The surface this binder covers, on a DUF2175 domain-containing protein from Sulfolobaceae, spans loops that carry tryptophans, strands that carry phenylalanines, and helices rich in lysine and glutamate. An 81-residue minibinder lies across it, making most of its contacts through its third helix.

The target's sequence is: MQMSRPETKWTCDICKNKIYWDELFTFTSKKAVVHYTCFRDKASKTAKIEPAQLEIVLDMLEDELRDITIYKQKINVVKEEEIKKVLEQAEKDAEKNSALLTRVVEKFSGVTE

The binder starts as: SESEDVAKVAKEIVKVLEAGDPDARKKARKLIRKILKKHGVDISDGDADILLTHVGFFLPDAPDEEAKAKVVSDALMDVLN

Folding the sequences together gives this model.
Amino acid sequence: MQMSRPETKWTCDICKNKIYWDELFTFTSKKAVVHYTCFRDKASKTAKIEPAQLEIVLDMLEDELRDITIYKQKINVVKEEEIKKVLEQAEKDAEKNSALLTRVVEKFSGVTE
Amino acid sequence: SESEDVAKVAKEIVKVLEAGDPDARKKARKLIRKILKKHGVDISDGDADILLTHVGFFLPDAPDEEAKAKVVSDALMDVLN
């Protein structure tokens, strides 16, 4: 019997489809959750600056969002408390960086309009 | 009331996240699941972790403890509504 994809409780504000655990997502300044791919596609189509410049920021955002997932996975298997504390801080930093980059994309596109 | 309960727990969650405890996120997830379940919403540990990621996007920009608590309470109320 095939297992269904694990779903989250959240729905993408752009495409209105469910967000699954194997997908990247971000949180907009409107406090909505969106698929990273939906966010990227809409931001690119509504770019207010040279698209190649916006793509640099979008690529960096993707990397930070992937890092959040990696830190969460590693925190679950680490036993040494000092290492766990470092990884929890790294995850917090990646969340802060992701928020900053998401805001930059919002500033230079019409993605939240 | 629901909003009063959420406001109290939100303040506690902020304190837990800022204490530097090596298990801070785990403790915060437990508090989240407990308050949501009390008010009729049963979420997974993974969904609670998404809620904390949402909080992490906004908490660093909050200028004071009241604003930090509001970030958390808003995220909780969004799930309850």

All structures and binding effects here are computed, and none has been measured. Each mutant is built on and compared with the best design so far, the baseline.

What does D23L, in a binder loop, do? Predicted binding stays about the same. Asp23 forms a salt bridge with target Lys84 but also sits near the negatively charged Glu81 and Glu88, while leucine makes no lasting contact. Losing an attraction together with the repulsions may roughly cancel out. The starting design remains the baseline.

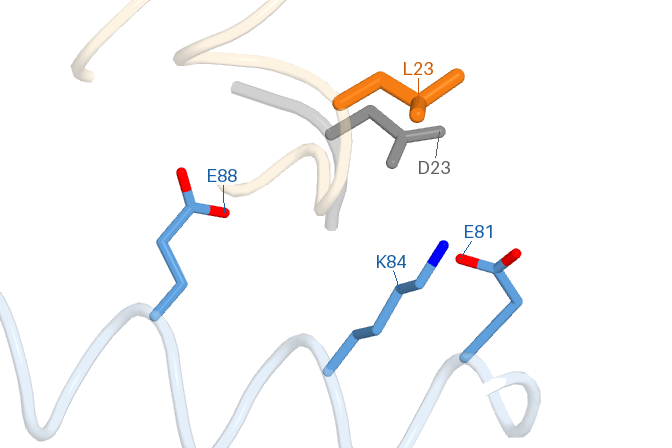
D23L near target Glu81, Lys84 and Glu88, with the old side chain gray, the new one orange and the target's residues blue. Only one of the repeated predictions is pictured each time, with dashes for its possible hydrogen bonds; the text goes by what most predictions agree on, which may be fewer bonds.

What about H54F, on the third helix? This swap is predicted to boost binding. Histidine rests against target Phe27, and phenylalanine keeps that contact while reaching Lys31. Binder Phe58 also gains Phe27, though it leaves target Arg103. Binder Asp49 no longer sits near the like charge of target Glu91, and binder Asp74 loses its salt bridge to Lys31. A less polar ring probably suits the aromatic strand surface and the lysine's hydrocarbon stem. H54F joins the baseline.

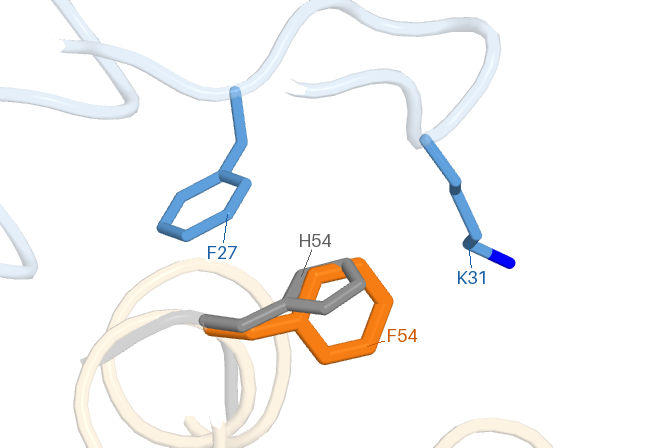
H54F beside target Phe27 and Lys31.

Can the ring move along that helix, as in L51F/F54V? The pair is predicted to diminish binding sharply and is dropped. In the baseline, Leu51 lies against target Trp10, and Phe54 against target Phe27 and Lys31. The mutant cannot be placed reliably on the target. Valine may be too short, or the new ring too bulky, but the two effects cannot be separated.

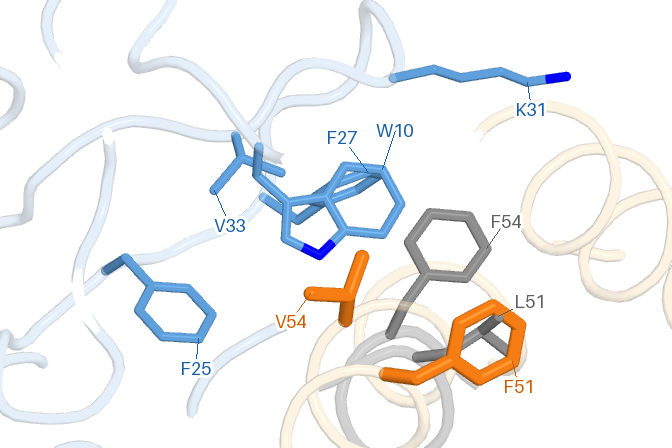
L51F/F54V with target Trp10, Phe25, Phe27 and Lys31.

How does a charge fare on the same helix, with I50K? Predicted binding falls steeply, so isoleucine stays. Ile50 nestles among target Thr8, Trp10 and Phe25, whereas the lysine mutant has no dependable bound arrangement. The likely cost is taking a charged group out of water and pressing it into a largely nonpolar patch.

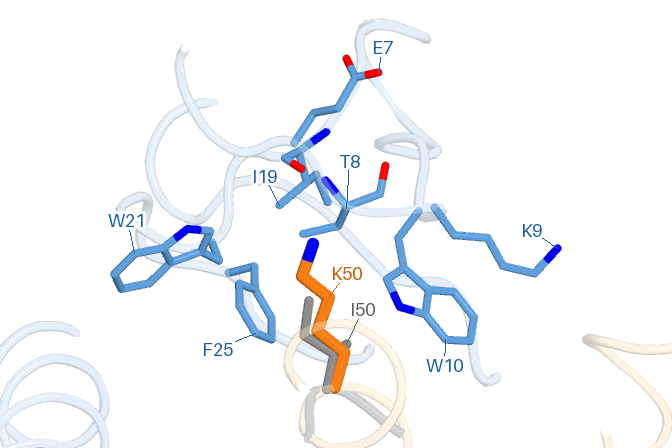
I50K laid onto the baseline's pose, near target Thr8, Trp10, Trp21 and Phe25.

What happens with D21V/F58L, one swap in a loop and one on the third helix? The mutant is predicted to diminish binding greatly and is set aside. Asp21 only grazes target Glu88, and valine finds no steady partner. Phe58 presses on target Phe27 and Lys31, while leucine merely brushes Lys31 and Arg103. Binder Pro60 also loses target Lys96. The missing ring is a plausible cause, although neither swap is tested alone.

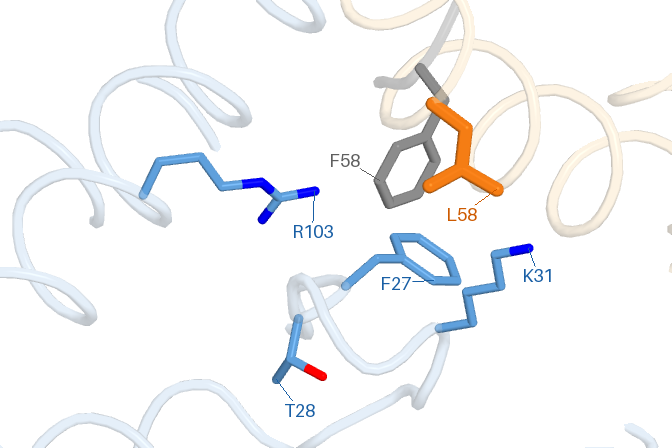
F58L with target Phe27, Lys31 and Arg103.

What if two rings on the third helix become more polar, as in F54Y/F57H? A large loss of binding is predicted, and the baseline holds. Phe54 covers target Phe27 and Lys31, while Phe57 spans the target's strand residues Thr26 and Phe27 and its helical residues Glu95, Ser98 and Ala99. Burying polar groups here could be costly, but the mutant's placement is too uncertain to show which swap matters.

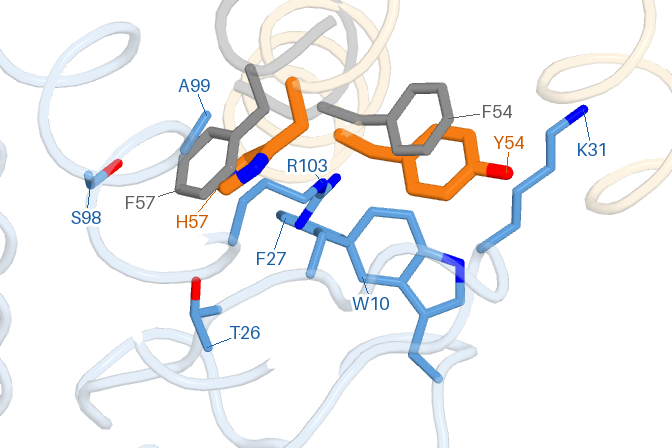
F54Y/F57H among target Thr26, Phe27, Lys31, Ser98 and Ala99.

Does D21S/D47E make a difference? It leaves predicted binding essentially unchanged and is not kept. In the binder's loop, serine skims target Glu88 just as aspartate does. On the third helix, Asp47 touches target Thr8 and Lys9 and hydrogen-bonds to the Lys9 backbone. The longer glutamate gives up that bond and lies against target Lys9, Trp10 and Trp21, apparently an even trade.

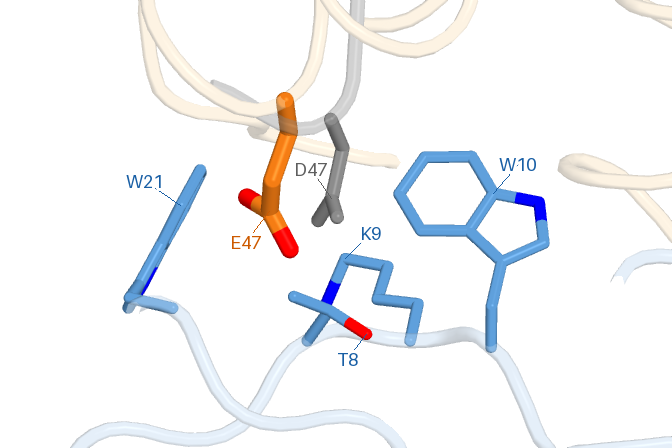
D47E with target Thr8, Lys9, Trp10 and Trp21.

What comes of R25M/G46K, which takes a positive charge off the second helix and adds one to the third? Together the swaps are predicted to boost binding, and both enter the baseline. Arg25 forms salt bridges with target Glu91 and Glu95 but sits close to the positive Lys72. Methionine instead rests on target Glu88 and Lys92, with a backbone hydrogen bond to Glu88. Gly46 has no stable contact, whereas Lys46 lies against target Trp21. Relief of repulsion and new packing may both help, and neither swap can claim the gain alone.

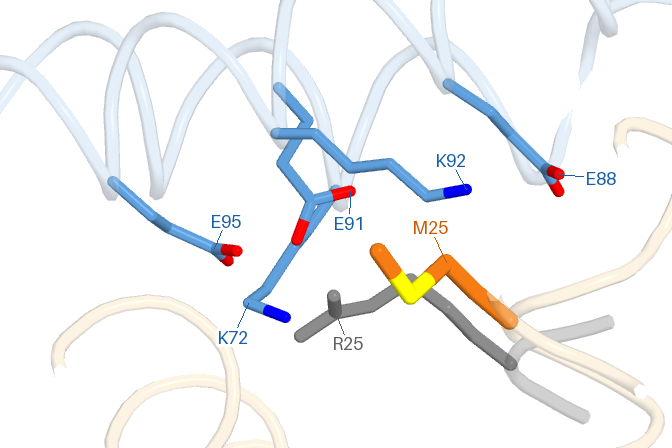
R25M among target Lys72, Glu88, Glu91, Lys92 and Glu95.

How do smaller side chains serve on the third helix, in I50S/F54A? They are predicted to diminish binding severely and are discarded. Ile50 contacts target Trp10 and Phe25, and Phe54 contacts target Phe27 and Lys31. No convincing complex emerges for the mutant, probably because serine and alanine offer too little nonpolar surface to cover those rings.

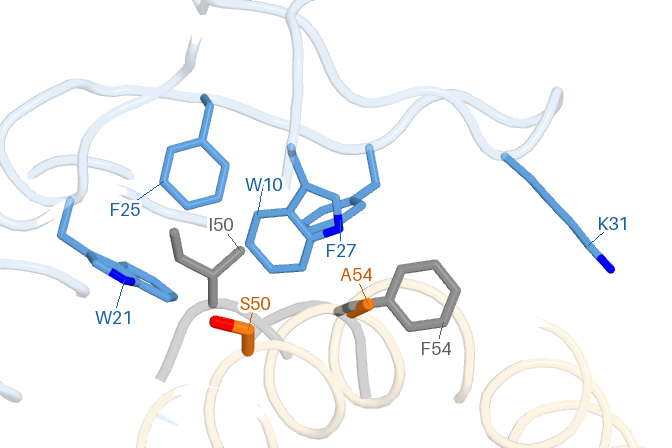
I50S/F54A with target Trp10, Phe25, Phe27 and Lys31.

And D23P/I50K, which pairs a loop proline with the lysine seen earlier? Predicted binding drops far below the baseline, which stands. The swaps remove Asp23, the salt-bridge partner of target Lys84, and Ile50, the neighbor of target Trp10 and Phe25. The new contacts cannot be assigned with confidence. Since I50K alone gives a similar loss on an earlier baseline, the proline need not be responsible.

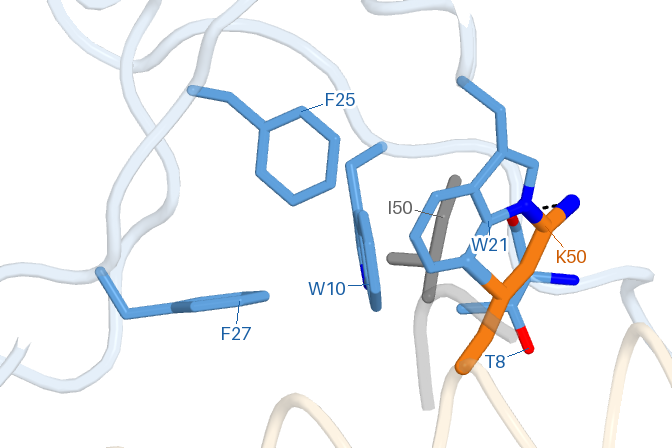
I50K beside target Thr8, Trp10, Trp21 and Phe25.

Where does D23N/F54Y land? It is predicted to bind about as well as the baseline and is not adopted. In the loop, asparagine replaces the salt bridge to target Lys84 with a hydrogen bond. Tyrosine keeps phenylalanine's contacts with target Phe27 and Lys31, and binder Asp47 settles against target Trp10. Position 54 thus seems to accept a hydroxyl on its ring, which points to histidine as the likelier problem in F54Y/F57H.

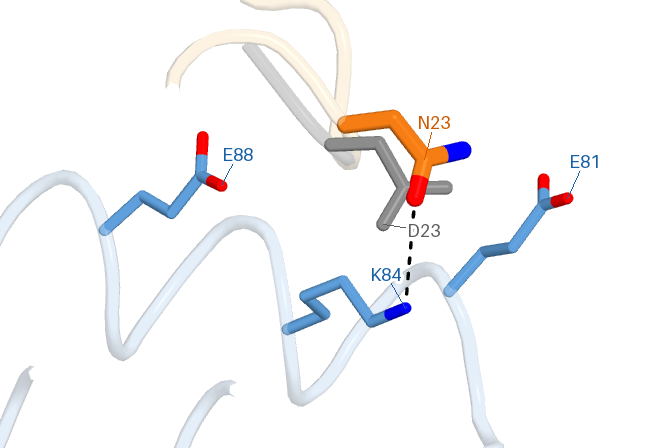
D23N near target Glu81, Lys84 and Glu88.

What is the effect of V41T/D47W, in a loop and the helix that follows it? This mutant is predicted to diminish binding strongly and goes no further. Val41 has no regular target contact, and in this baseline Asp47 only brushes target Lys9, Trp10 and Trp21. Those light contacts do not explain the loss, and the mutant has no trustworthy pose. Tryptophan might crowd the target's loops, or threonine might unsettle the binder's own.

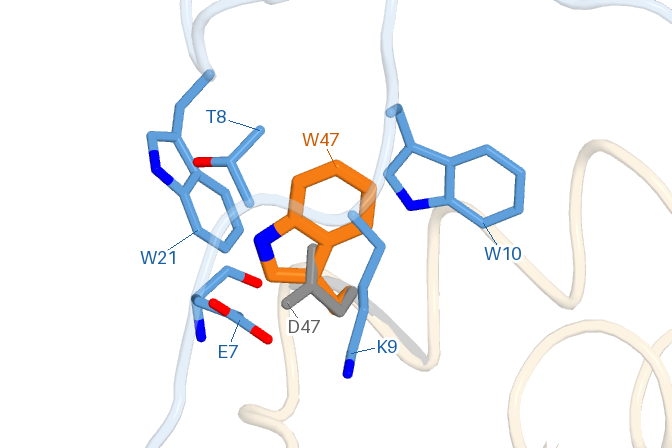
D47W laid onto the baseline's pose, near target Lys9, Trp10 and Trp21.

What does a single hydroxyl do on the third helix, in F57Y? Here it is predicted to diminish binding by a wide margin, so the baseline is unchanged. Tyrosine hydrogen-bonds to target Thr26 and keeps Phe27, Ser98 and Ala99, but lacks phenylalanine's packing against Thr26 and Glu95. Binder Ile50 gains target Trp21. Farther away, binder Leu17, Pro22 and Asp23 lose their respective hydrogen bond, packing and salt bridge to target Lys92, Glu81 and Lys84. In this sequence, fitting the hydroxyl may loosen the binder's hold on the target's helices.

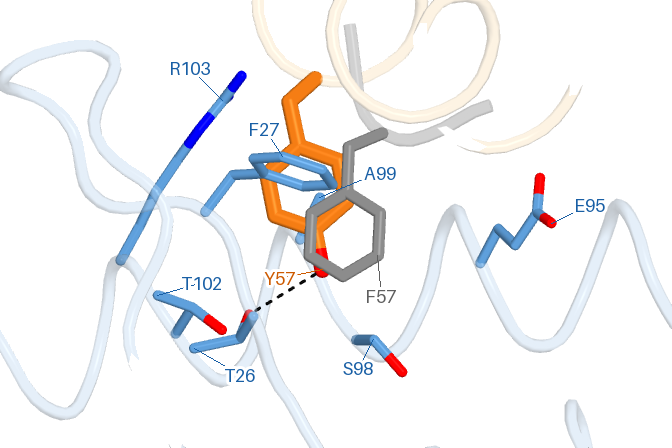
F57Y among target Thr26, Phe27, Glu95, Ser98 and Ala99.

How about F58L/P60E, toward the end of the third helix? The prediction is for much weaker binding, and both swaps are left behind. Phe58 sits on target Phe27 and Lys31, and Pro60 on target Lys96. Glutamate could in principle pair with that lysine, but no reliable complex supports the idea. Both mutants containing F58L fare poorly, which suggests, without proving, that the ring matters.

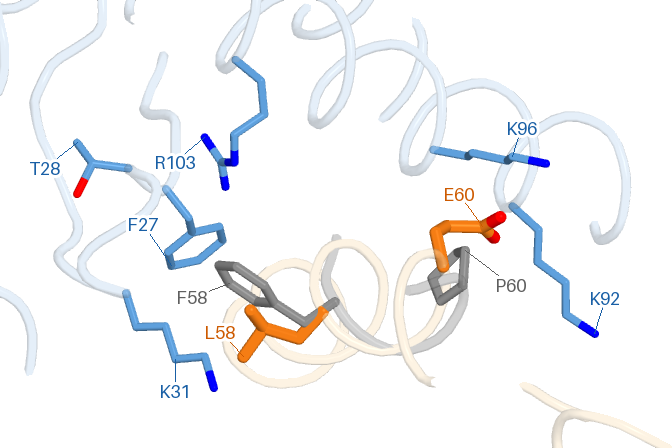
F58L/P60E laid onto the baseline's pose, with target Phe27, Lys31 and Lys96.

What follows from E18D/L51E, on the first and third helices? Binding is predicted to diminish markedly, and the pair is rejected. Glu18 scarcely meets target Lys92, while Leu51 rests on target Trp10. The mutant's position is unresolved, but putting a carboxylate against the tryptophan seems a likelier cost than shortening an acid at the rim.

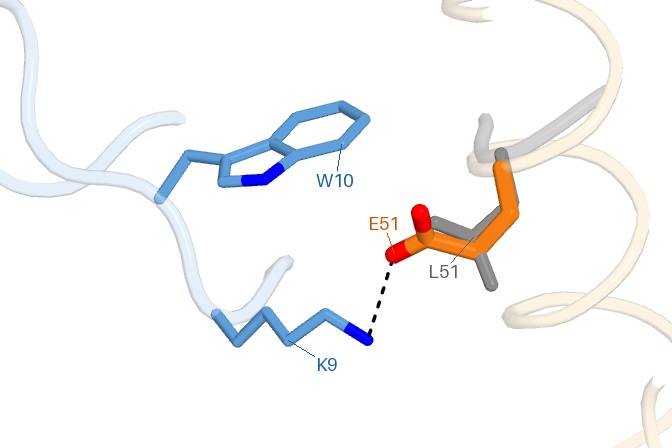
L51E beside target Lys9 and Trp10.

What if a first-helix arginine accompanies the tyrosine, in L17R/F57Y? This combination is predicted to boost binding and becomes the baseline. Arg17 keeps leucine's backbone hydrogen bond to target Lys92, adds packing against it, and forms a salt bridge with target Glu95. Tyr57 hydrogen-bonds to target Thr26 while retaining all of phenylalanine's partners. Binder Pro22 gains target Lys84, and binder Met25 trades target Lys92 for Lys72.

Only L17R separates this mutant from F57Y alone, so the arginine accounts for the reversal, perhaps by securing the binder to the target's helices. Whether it would help without the tyrosine is untested.

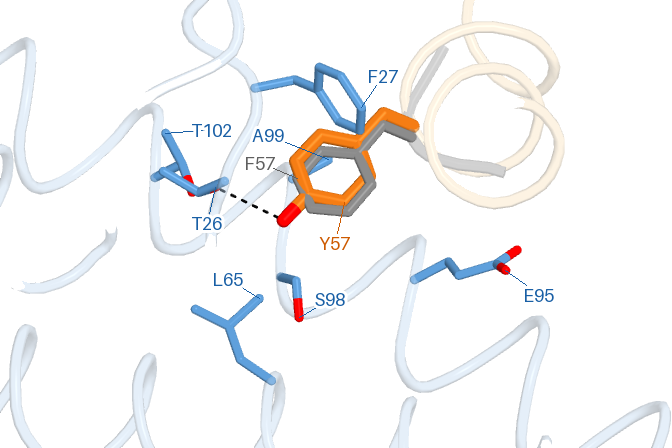
F57Y with target Thr26, Phe27, Leu65, Glu95, Ser98 and Ala99.

How does S44Q/Y57N fare, with amides in a loop and on the third helix? It is predicted to diminish binding heavily and is not carried forward. Ser44 just grazes target Trp21, and glutamine holds no contact. Asn57 still touches target Phe27 and Ala99 but loses Thr26, Glu95 and Ser98. Binder Asp47 also loses its packing and hydrogen bond with target Lys9. Asparagine is probably too small and polar to span strand and helix, though S44Q may contribute.

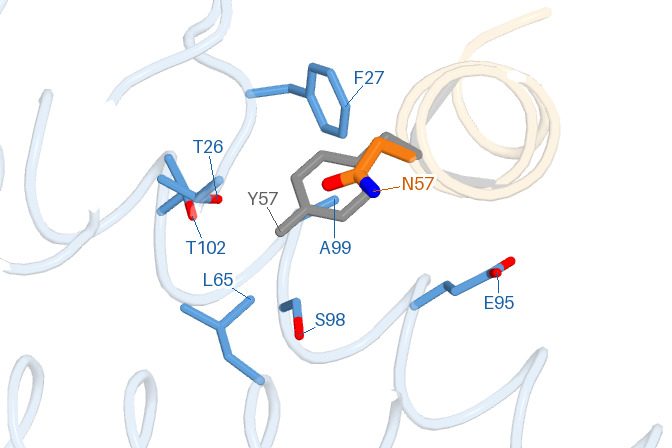
Y57N among target Thr26, Phe27, Glu95, Ser98 and Ala99.

Does the loop swap D42I matter? Predicted binding hardly moves, and aspartate stays. Either side chain makes only glancing contact with target Lys9, so the chemistry here probably has little bearing on the interface.

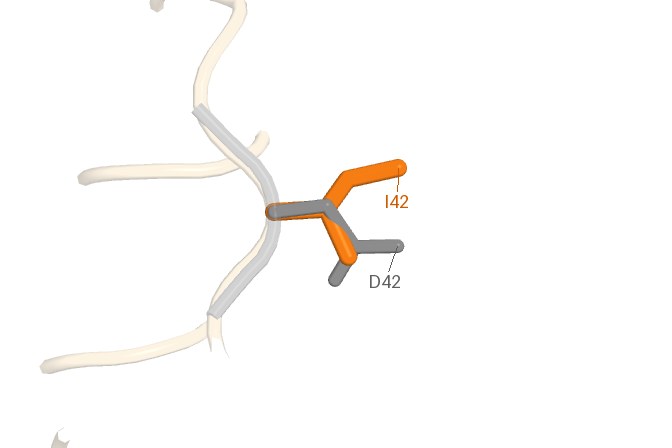
D42I, with no target residue close enough to be drawn.

The best design overall carries L17R/R25M/G46K/H54F/F57Y, a set predicted to boost binding greatly over the start, with a confidently modelled interface.

Its sequence is: SESEDVAKVAKEIVKVREAGDPDAMKKARKLIRKILKKHGVDISDKDADILLTFVGYFLPDAPDEEAKAKVVSDALMDVLN

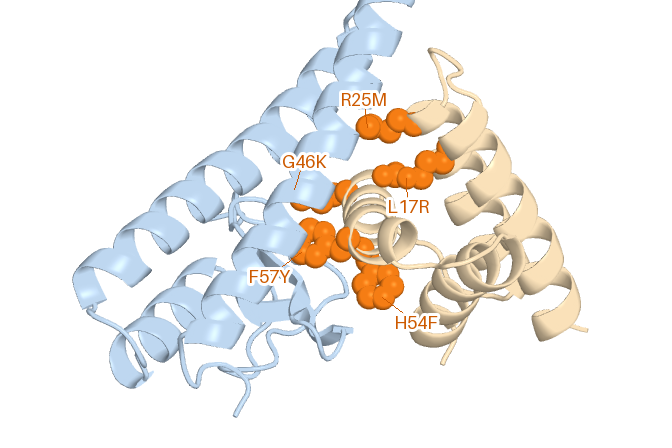
The final complex, with the target pale blue, the binder pale orange and the side chains that differ from the start as orange spheres.

So what does this target want from a binder? The predictions favor a third helix with a nonpolar, aromatic face. Binder Ile50 and Leu51 cover target Trp10, with Ile50 also reaching Phe25. Rings at binder positions 54, 57 and 58 gather around target Phe27. Position 54 takes phenylalanine or, apparently, tyrosine, and 58 does best as phenylalanine. Position 57 takes phenylalanine, or tyrosine when Arg17 accompanies it.

Around that core, the favored design pairs Arg17 with target Glu95 and lays Met25 against the target's helices and Lys46 against target Trp21, the last two being supported only as a pair. Binder positions 23 and 42 tolerate some variety, and 47 accepts either acid. The predictions argue against charge at 50 and probably 51, against small side chains in place of the rings, and more tentatively against histidine at 57 or tryptophan at 47.